How can an antibody grip a surface where charged side chains, which prefer water, lie among small hydrophobic ones? This site on desulfoferrodoxin from Bacillota poses that problem: its loops are rich in aspartate and glutamate, and its strands carry valines and lysines. The binder is an antibody Fv, with a heavy chain (HC) and a light chain (LC), and residues are numbered sequentially along each chain.

Target: MKLLKCPICGNVVEMVEDHGVPLMCCGKKMEEIKAGAVDAATEKHVPVLKVDGDCLTAVVGDVMHPMTPEHLISNIWIEFADSSIKKVTLTSDDEPVAKFNIAGKSGKATVYEYCNLHGLWKTEIEL

Starting design: VH: QVQLVESGGGLVQPGRSLRLSCAASGFTFGDVNMHWVRQVPGKGLEWVSGISKKEALIVYADFVKGRFTIARDNAKNSLFLQMNSLRAEDTALYYCAKVYYDYDTGLYGMDVWGQGTTVTVSS VL: AIQMTQSPSSLSASVGDRVTITCRTSQTGGGYYNWYQQKPGKAPKLLIYDASSLQSGVPSRFSGSGYGTDFTLTISSLQPEDFATYFCQQLVFAWAAFGQGTKVEIK

Structure prediction before any mutation:
Amino acid sequence: MKLLKCPICGNVVEMVEDHGVPLMCCGKKMEEIKAGAVDAATEKHVPVLKVDGDCLTAVVGDVMHPMTPEHLISNIWIEFADSSIKKVTLTSDDEPVAKFNIAGKSGKATVYEYCNLHGLWKTEIEL
Amino acid sequence: QVQLVESGGGLVQPGRSLRLSCAASGFTFGDVNMHWVRQVPGKGLEWVSGISKKEALIVYADFVKGRFTIARDNAKNSLFLQMNSLRAEDTALYYCAKVYYDYDTGLYGMDVWGQGTTVTVSS
Amino acid sequence: AIQMTQSPSSLSASVGDRVTITCRTSQTGGGYYNWYQQKPGKAPKLLIYDASSLQSGVPSRFSGSGYGTDFTLTISSLQPEDFATYFCQQLVFAWAAFGQGTKVEIK
């Protein structure tokens, strides 16, 4: 999964097909967001995963992250070994929790979360 | 001032059901995660179940999974434990506990407990 | 499931002694590592949170330390009111695990 962010307006986009041409937003090149690039607080952003049958629950993080309009986990994704992706979008009225159906999925999966202040974070799990 | 009061314990036969309640007062109930913890007299503490403040996360210990259901009613400041298919090994004193969480100071712990309600499962 | 193992399961000490209780978790799992005191007939009381921070109203003779899988509760000078059972805990969002407890007896 490849995410890009505008340094001016904060738009976040997923690059579905990459043909090597820069994306522009607000007159500036959009920049790739690298998971785990900012670690201001240990274990507060790394997703914690629990598998129960065909349900994977992701919680951000070891202690639940704040959910306010100014500071929240806005999205949680899972990327499977077959490259398929599922996404849950959250608001400040939600808890920082996502549930994914993992029926029929195997191999390495990666769960990503995006904090609007602290960036992209990930955890890997073998299904 | 801050108080949790459990009720609904009693003597029941194996295979029967019981519903525990926990009444909360002196704090904003909807702002905290809640747990059930049990203890056989003279033995250790055993975590049973937890529920997050908005119910997005509900978790059970393996030994009660499929038999017990945790629930909360934030409008009534109440926590519940529905216990089905009770077994002799479920005999214990059941506590409810609240978790205080402060992201900035790092406080995260079961800071207030009730006095407990006794469940006895015997023929 | 995470298992927490306390050592010793019981101990006897004199007033003024330094007492050390250890706790080991089966895996580094994140979350918070807490300590509770329980006196007979009473609910548990939070003493230490996040391995080393004292809860409000807890005497300074109590201290906690640890990192990774190994955690320690220390009572620097045991007092008569410290007769109790002590539990370590790992607490993560909506689940918890407790150690089996350590009974401290004062002679």

All structures and outcomes here are predictions from a model, plausible but untested by experiment. Each trial edits the reference, the best design so far, and is compared with it.

Trial 1. In the starting design, HC Ser52 in CDR-H2 hydrogen bonds to target Glu95. Is HC Ser52Asn worth making?

Result: Probably not; binding is predicted to fall. The model cannot place the variant reliably. Asparagine can also donate a hydrogen bond, but its longer amide may not fit where the small hydroxyl does.

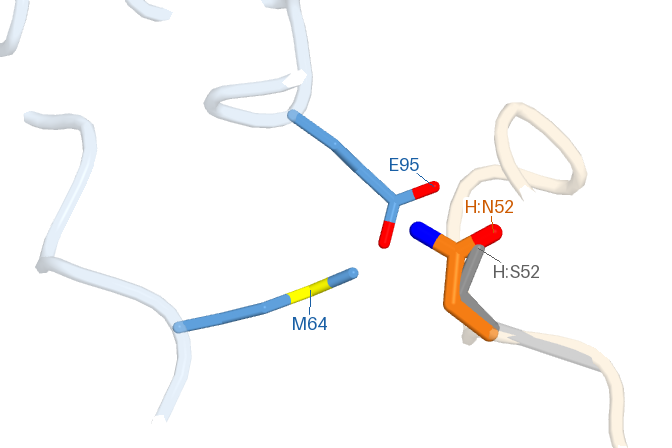
HC Ser52Asn laid onto the reference pose near target Met64 and Glu95, with the old side chain gray, the new one orange and target residues blue. In every panel, a dashed line is a polar contact in that particular model; the text goes by what most predictions agree on, which may be fewer bonds.

Trial 2. LC Gly29 in CDR-L1 only grazes target Asp62. Is the LC Gly29Asp variant expected to retain less affinity than the reference?

Result: Yes, it is predicted to retain far less. No dependable pose emerges, so contacts cannot explain the loss. Glycine allows backbone angles that other residues resist, and this loop may need them.

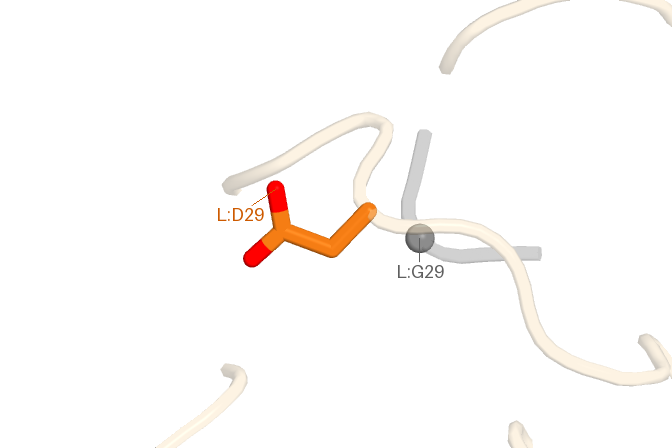
LC Gly29Asp, with no target residue near enough to be drawn.

Trial 3. HC Ala56 in CDR-H2 lies against target Glu95 and Val97, and its backbone hydrogen bonds to Glu95. Which way does HC Ala56Ile shift predicted affinity?

Result: Downward; affinity likely drops a long way. The variant's placement is uncertain. Isoleucine might suit a neighbouring valine, but its bulk probably keeps the loop's backbone from approaching Glu95.

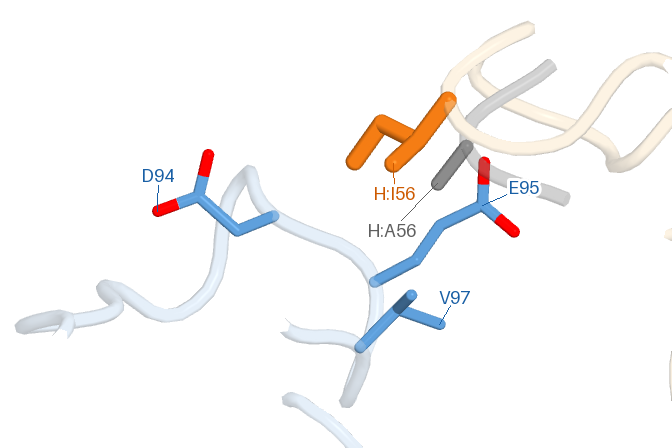
HC Ala56Ile beside target Asp94, Glu95 and Val97.

Trial 4. HC Ala56Met puts an unbranched chain at the same position, next to target Glu95 and Val97. Is the variant modelled to bind more tightly or more loosely than the reference?

Result: More loosely, by prediction, and again without a trustworthy pose. The loss is smaller than with isoleucine, perhaps because methionine can bend aside. Both results suggest room for little more than a methyl group.

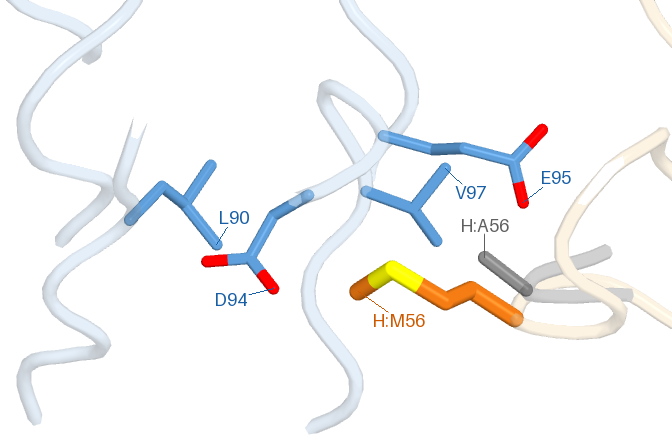
HC Ala56Met with target Leu90, Asp94, Glu95 and Val97.

Trial 5. LC Gly29Asn places a neutral amide where glycine brushes target Asp62. Is this variant predicted to bind more tightly than the reference?

Result: No, it is expected to bind much less tightly, and its pose is unresolved. Since neutral asparagine and acidic aspartate both fare badly, charge repulsion is an insufficient explanation. Losing glycine itself is the likelier cause.

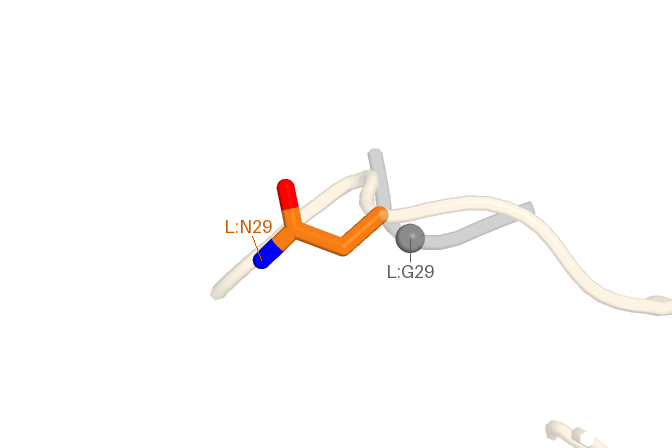
LC Gly29Asn, with no target residue within drawing range.

Trial 6. HC Lys54 in CDR-H2 hydrogen bonds to the backbone of target Asp93. It also rests on target Glu95 and bonds to it through its own backbone. Is HC Lys54Leu worthwhile?

Result: Probably not; weaker binding is predicted. The model settles on no clear arrangement. Leucine has no side-chain donor and no positive charge, so it is probably a poor partner for this acidic loop.

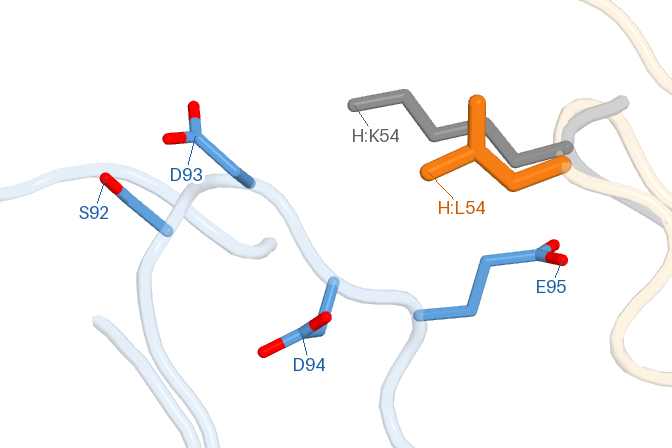
HC Lys54Leu next to target Ser92, Asp93, Asp94 and Glu95.

Trial 7. LC Gly30 in CDR-L1 makes only glancing contact with target Glu43 and Asp62. Does LC Gly30Val leave less predicted affinity than the reference has?

Result: Yes, it is computed to leave less. With no reliable pose, the reason is a guess: branched valine may restrict the loop while putting a greasy group near two carboxylates.

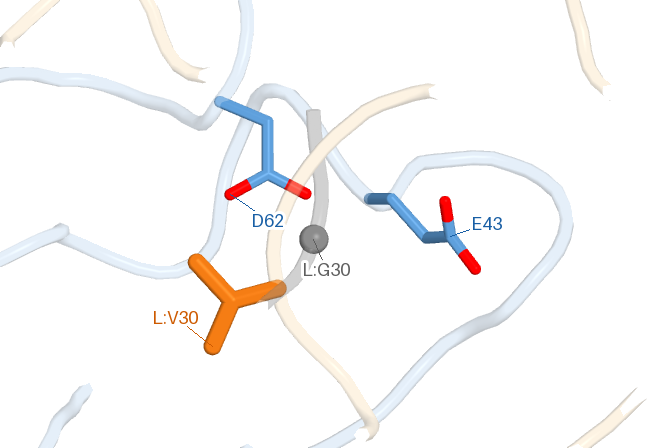
LC Gly30Val near target Glu43 and Asp62.

Trial 8. LC Phe93 in CDR-L3 presses on target Val59 and Met64 and shares a backbone-to-backbone hydrogen bond with target Asp62. In which direction does LC Phe93Gly move predicted affinity?

Result: Upward; affinity likely rises greatly, and this variant becomes the reference. Gly93 keeps the backbone bond while the surrounding contacts shift. HC Leu57 gains target Val97, HC Tyr101 trades packing on target Met64 for Pro66, and LC Val92 trades target Asp62 for Val48. HC Tyr103 loses its packing on target Lys44. The ring may have been propping the surfaces apart, so a residue that makes contacts can still be an obstacle.

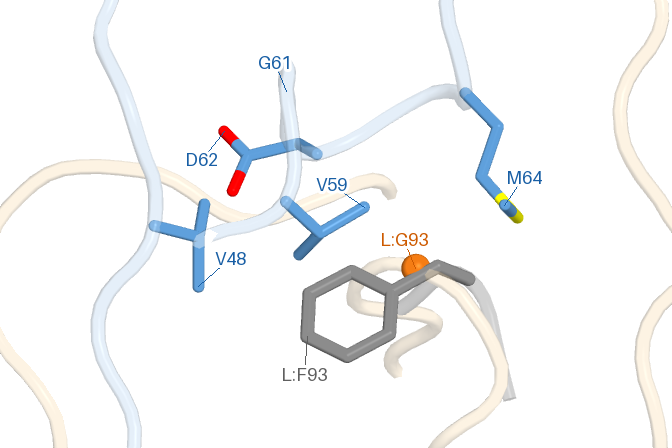
LC Phe93Gly among target Val48, Val59, Gly61, Asp62 and Met64.

Trial 9. HC Lys53 in CDR-H2 has only marginal contact with target Glu95. Would HC Lys53Arg be expected to bind more tightly or more loosely than the reference?

Result: More loosely, the model predicts. Arg53 gains a hydrogen bond to Glu95 through its backbone, and the positive charge is preserved. The contacts do not explain the decline.

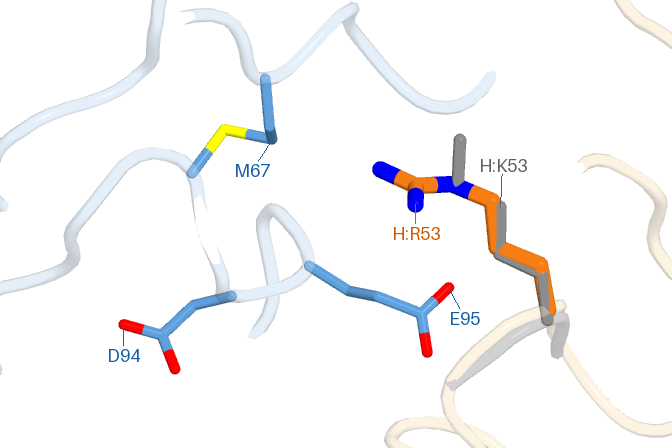
HC Lys53Arg with target Met67, Asp94 and Glu95.

Trial 10. LC Tyr32 in CDR-L1 leans on target Val63. Does the model have the LC Tyr32Arg variant binding more tightly than the reference?

Result: Yes, tighter binding is predicted, and the edit joins Phe93Gly in the reference. Arg32 keeps the Val63 contact and also reaches target Glu43. LC Trp95 picks up target Val59, while HC Tyr101 lets go of target Pro66. Arginine's hydrocarbon stem can cover a valine, and its positive tip probably suits the acidic surroundings, although no salt bridge appears here.

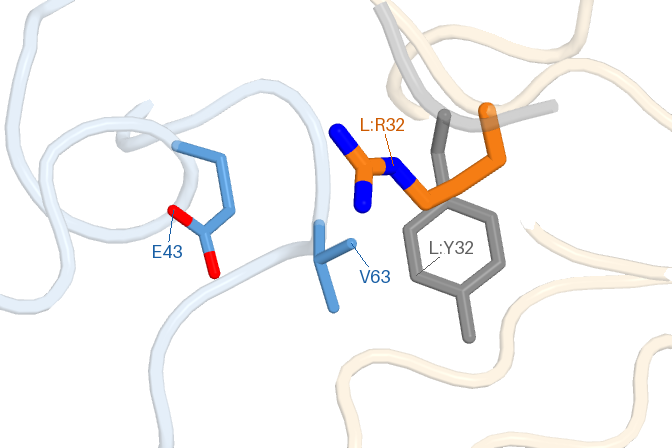
LC Tyr32Arg beside target Glu43 and Val63.

Trial 11. In the current reference, LC Val92 in CDR-L3 touches target Val48 and Asp62. Is LC Val92Phe worth making?

Result: Probably, yes. A gain in binding is predicted, and the edit is carried forward. Phe92 keeps both contacts and adds target Lys50 and Val59. A backbone-to-backbone bond with target Asp62 forms at LC Gly31 and disappears at LC Gly93. HC Ser52 loses contact with target Met64, and LC Trp95 with target Val59. The ring likely helps by spanning two valines and the hydrocarbon part of a lysine.

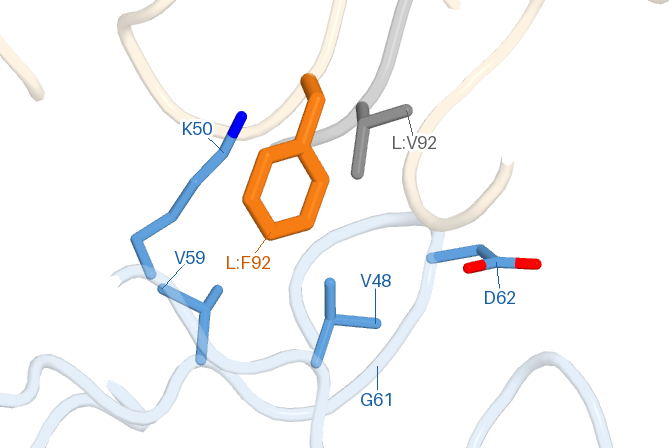
LC Val92Phe against target Val48, Lys50, Val59, Gly61 and Asp62.

Trial 12. LC Phe92 now covers target Val48, Lys50, Val59 and Asp62. Is the LC Phe92Leu variant expected to retain less affinity than the reference?

Result: Yes, the prediction is that it retains less. Leu92 reaches only Val48 and Asp62, as valine did. The backbone bond to Asp62 returns from LC Gly31 to Gly93, HC Ser52 regains target Met64, and HC Tyr103 loses target His65. Even a new salt bridge between LC Arg32 and target Glu43 does not compensate. Position 92 seems to need reach as well as hydrophobicity.

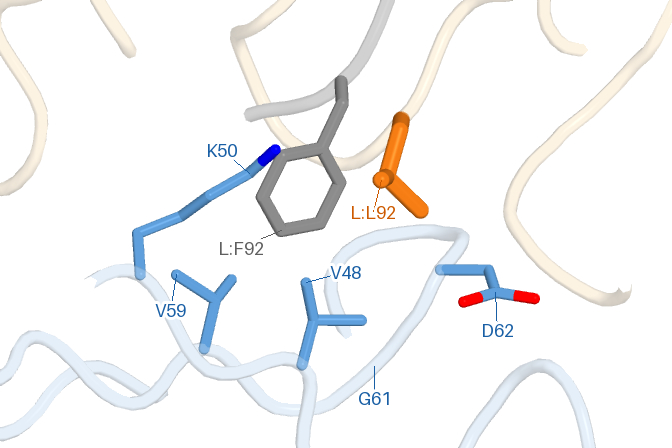
LC Phe92Leu facing target Val48, Lys50, Val59, Gly61 and Asp62.

Trial 13. HC Ser52Ile removes the hydroxyl that bonds to target Glu95. Which way does predicted affinity go?

Result: Downward; affinity likely drops sharply. Ile52 sits against target Met64 and Glu95, HC Lys53 comes to rest on Glu95, and HC Lys54 forms a salt bridge with it. However, the backbones of HC Lys54, Glu55 and Ala56 all lose their hydrogen bonds to Glu95. Serine appears to complete a snug cradle for this carboxylate, which a larger residue disrupts.

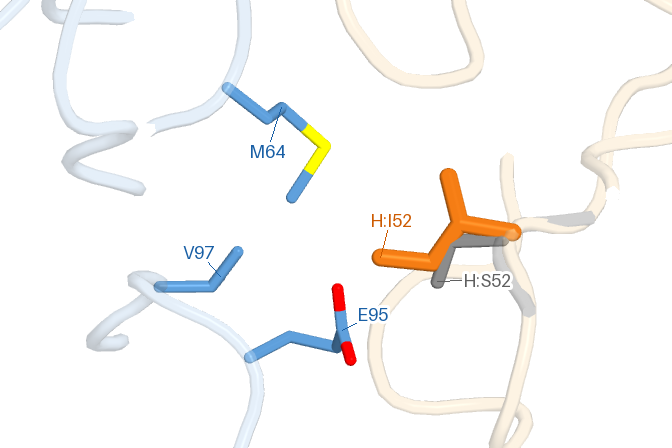
HC Ser52Ile near target Met64, Glu95 and Val97.

Trial 14. LC Arg32Tyr restores the original residue where arginine now lies on target Val63. Is the variant modelled to bind more tightly or more loosely than the reference?

Result: Far more loosely, by prediction. Tyr32 still touches Val63, and HC Ser52 gains target Met64, but CDR-H3 suffers. HC Tyr101 loses its hydrogen bond to the Met64 backbone, and HC Tyr103 loses both its packing and its backbone bond with target Lys44. Arginine may therefore help position the neighbouring heavy-chain loop.

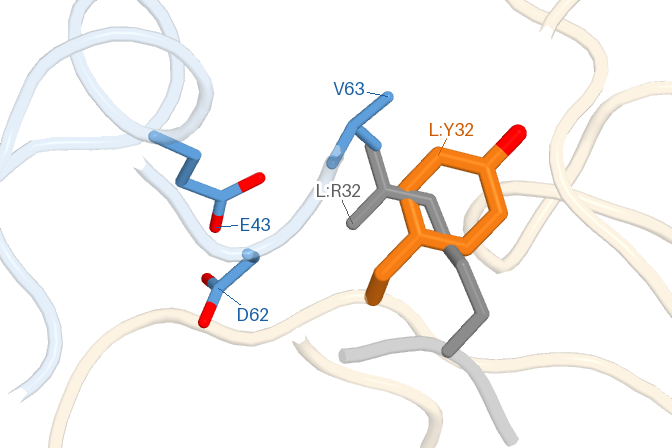
LC Arg32Tyr with target Glu43, Asp62 and Val63.

Trial 15. HC Ser52Arg offers a positive charge in place of serine's hydrogen bond to target Glu95. Is this variant predicted to bind more tightly than the reference?

Result: No, it is expected to bind far less tightly, and no credible pose is found. Amide, hydrophobic and positive replacements all do worse than serine, which suggests that small size matters here more than complementary charge.

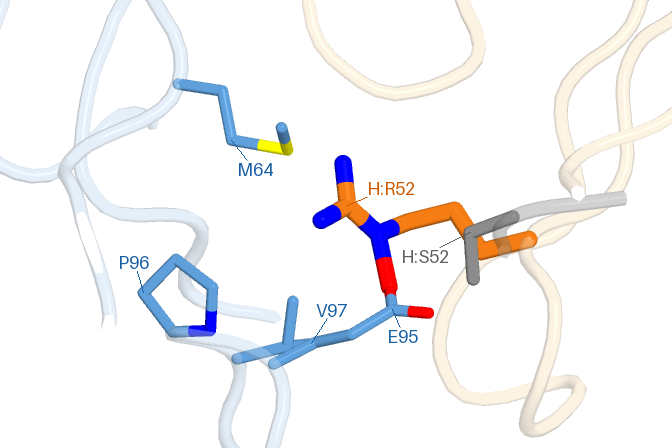
HC Ser52Arg among target Met64, Glu95, Pro96 and Val97.

Trial 16. LC Trp95 in CDR-L3 lies across target Lys50 and Thr57. Is LC Trp95Tyr worthwhile?

Result: Probably not; binding is predicted to fall steeply. Tyr95 makes no lasting contact with the target. Its single ring probably cannot reach the strand surface that tryptophan's broad indole covers.

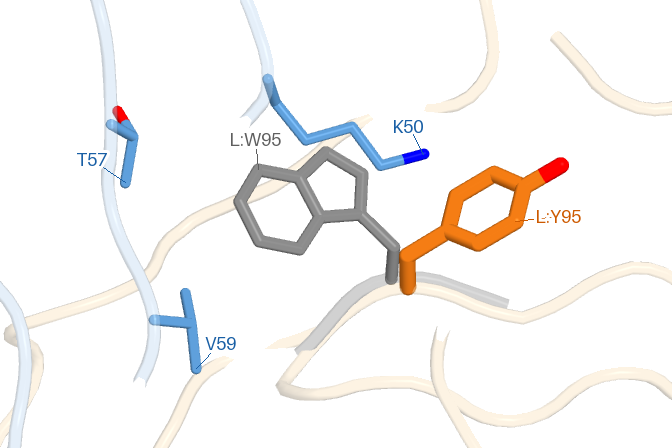
LC Trp95Tyr beside target Lys50, Thr57 and Val59.

The best design overall comes from trial 11 and carries LC Tyr32Arg + Val92Phe + Phe93Gly, with the heavy chain unchanged. Its interface is modelled with confidence, and its predicted binding is far better than that of the starting design.

Final design: VH: QVQLVESGGGLVQPGRSLRLSCAASGFTFGDVNMHWVRQVPGKGLEWVSGISKKEALIVYADFVKGRFTIARDNAKNSLFLQMNSLRAEDTALYYCAKVYYDYDTGLYGMDVWGQGTTVTVSS VL: AIQMTQSPSSLSASVGDRVTITCRTSQTGGGRYNWYQQKPGKAPKLLIYDASSLQSGVPSRFSGSGYGTDFTLTISSLQPEDFATYFCQQLFGAWAAFGQGTKVEIK

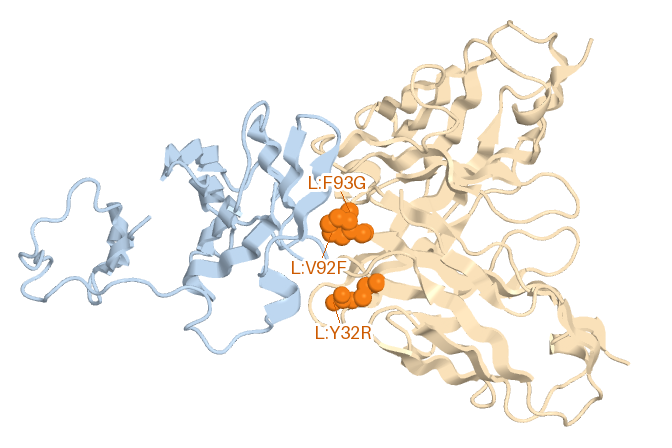
The whole final complex, with the target pale blue, the binder pale orange and the side chains that differ from the start as orange spheres.

What does this target want from a binder? Around target Glu95, the predictions favor a compact cradle of hydrogen bonds: a small hydroxyl at HC 52, the backbone of HC 54 to 56, and alanine at HC 56. They also prefer lysine at HC 53 and 54. On the target's strands they favor broad aromatic side chains, with LC Phe92 over Val48, Lys50 and Val59, and LC Trp95 over Lys50 and Thr57. Next door, LC 93 does better as glycine. Beside target Val63 and its acidic neighbours, they favor arginine at LC 32 and glycines at LC 29 and 30.

Other modelled contacts are never tested by an edit. HC Leu57 covers target Val59, Met64 and Val97, while HC Tyr101, Tyr103 and Tyr108 together engage target Lys44 and the Val63 to Pro66 loop. LC Gly31 bonds to the backbone of target Asp62, and framework HC Lys65 forms a salt bridge with target Asp52.

The predictions argue against adding bulk at HC 52 or 56, replacing the glycines at LC 29 or 30, putting the ring back at LC 93, shrinking the aromatics at LC 92 or 95, and giving up the Glu95 cradle for a salt bridge.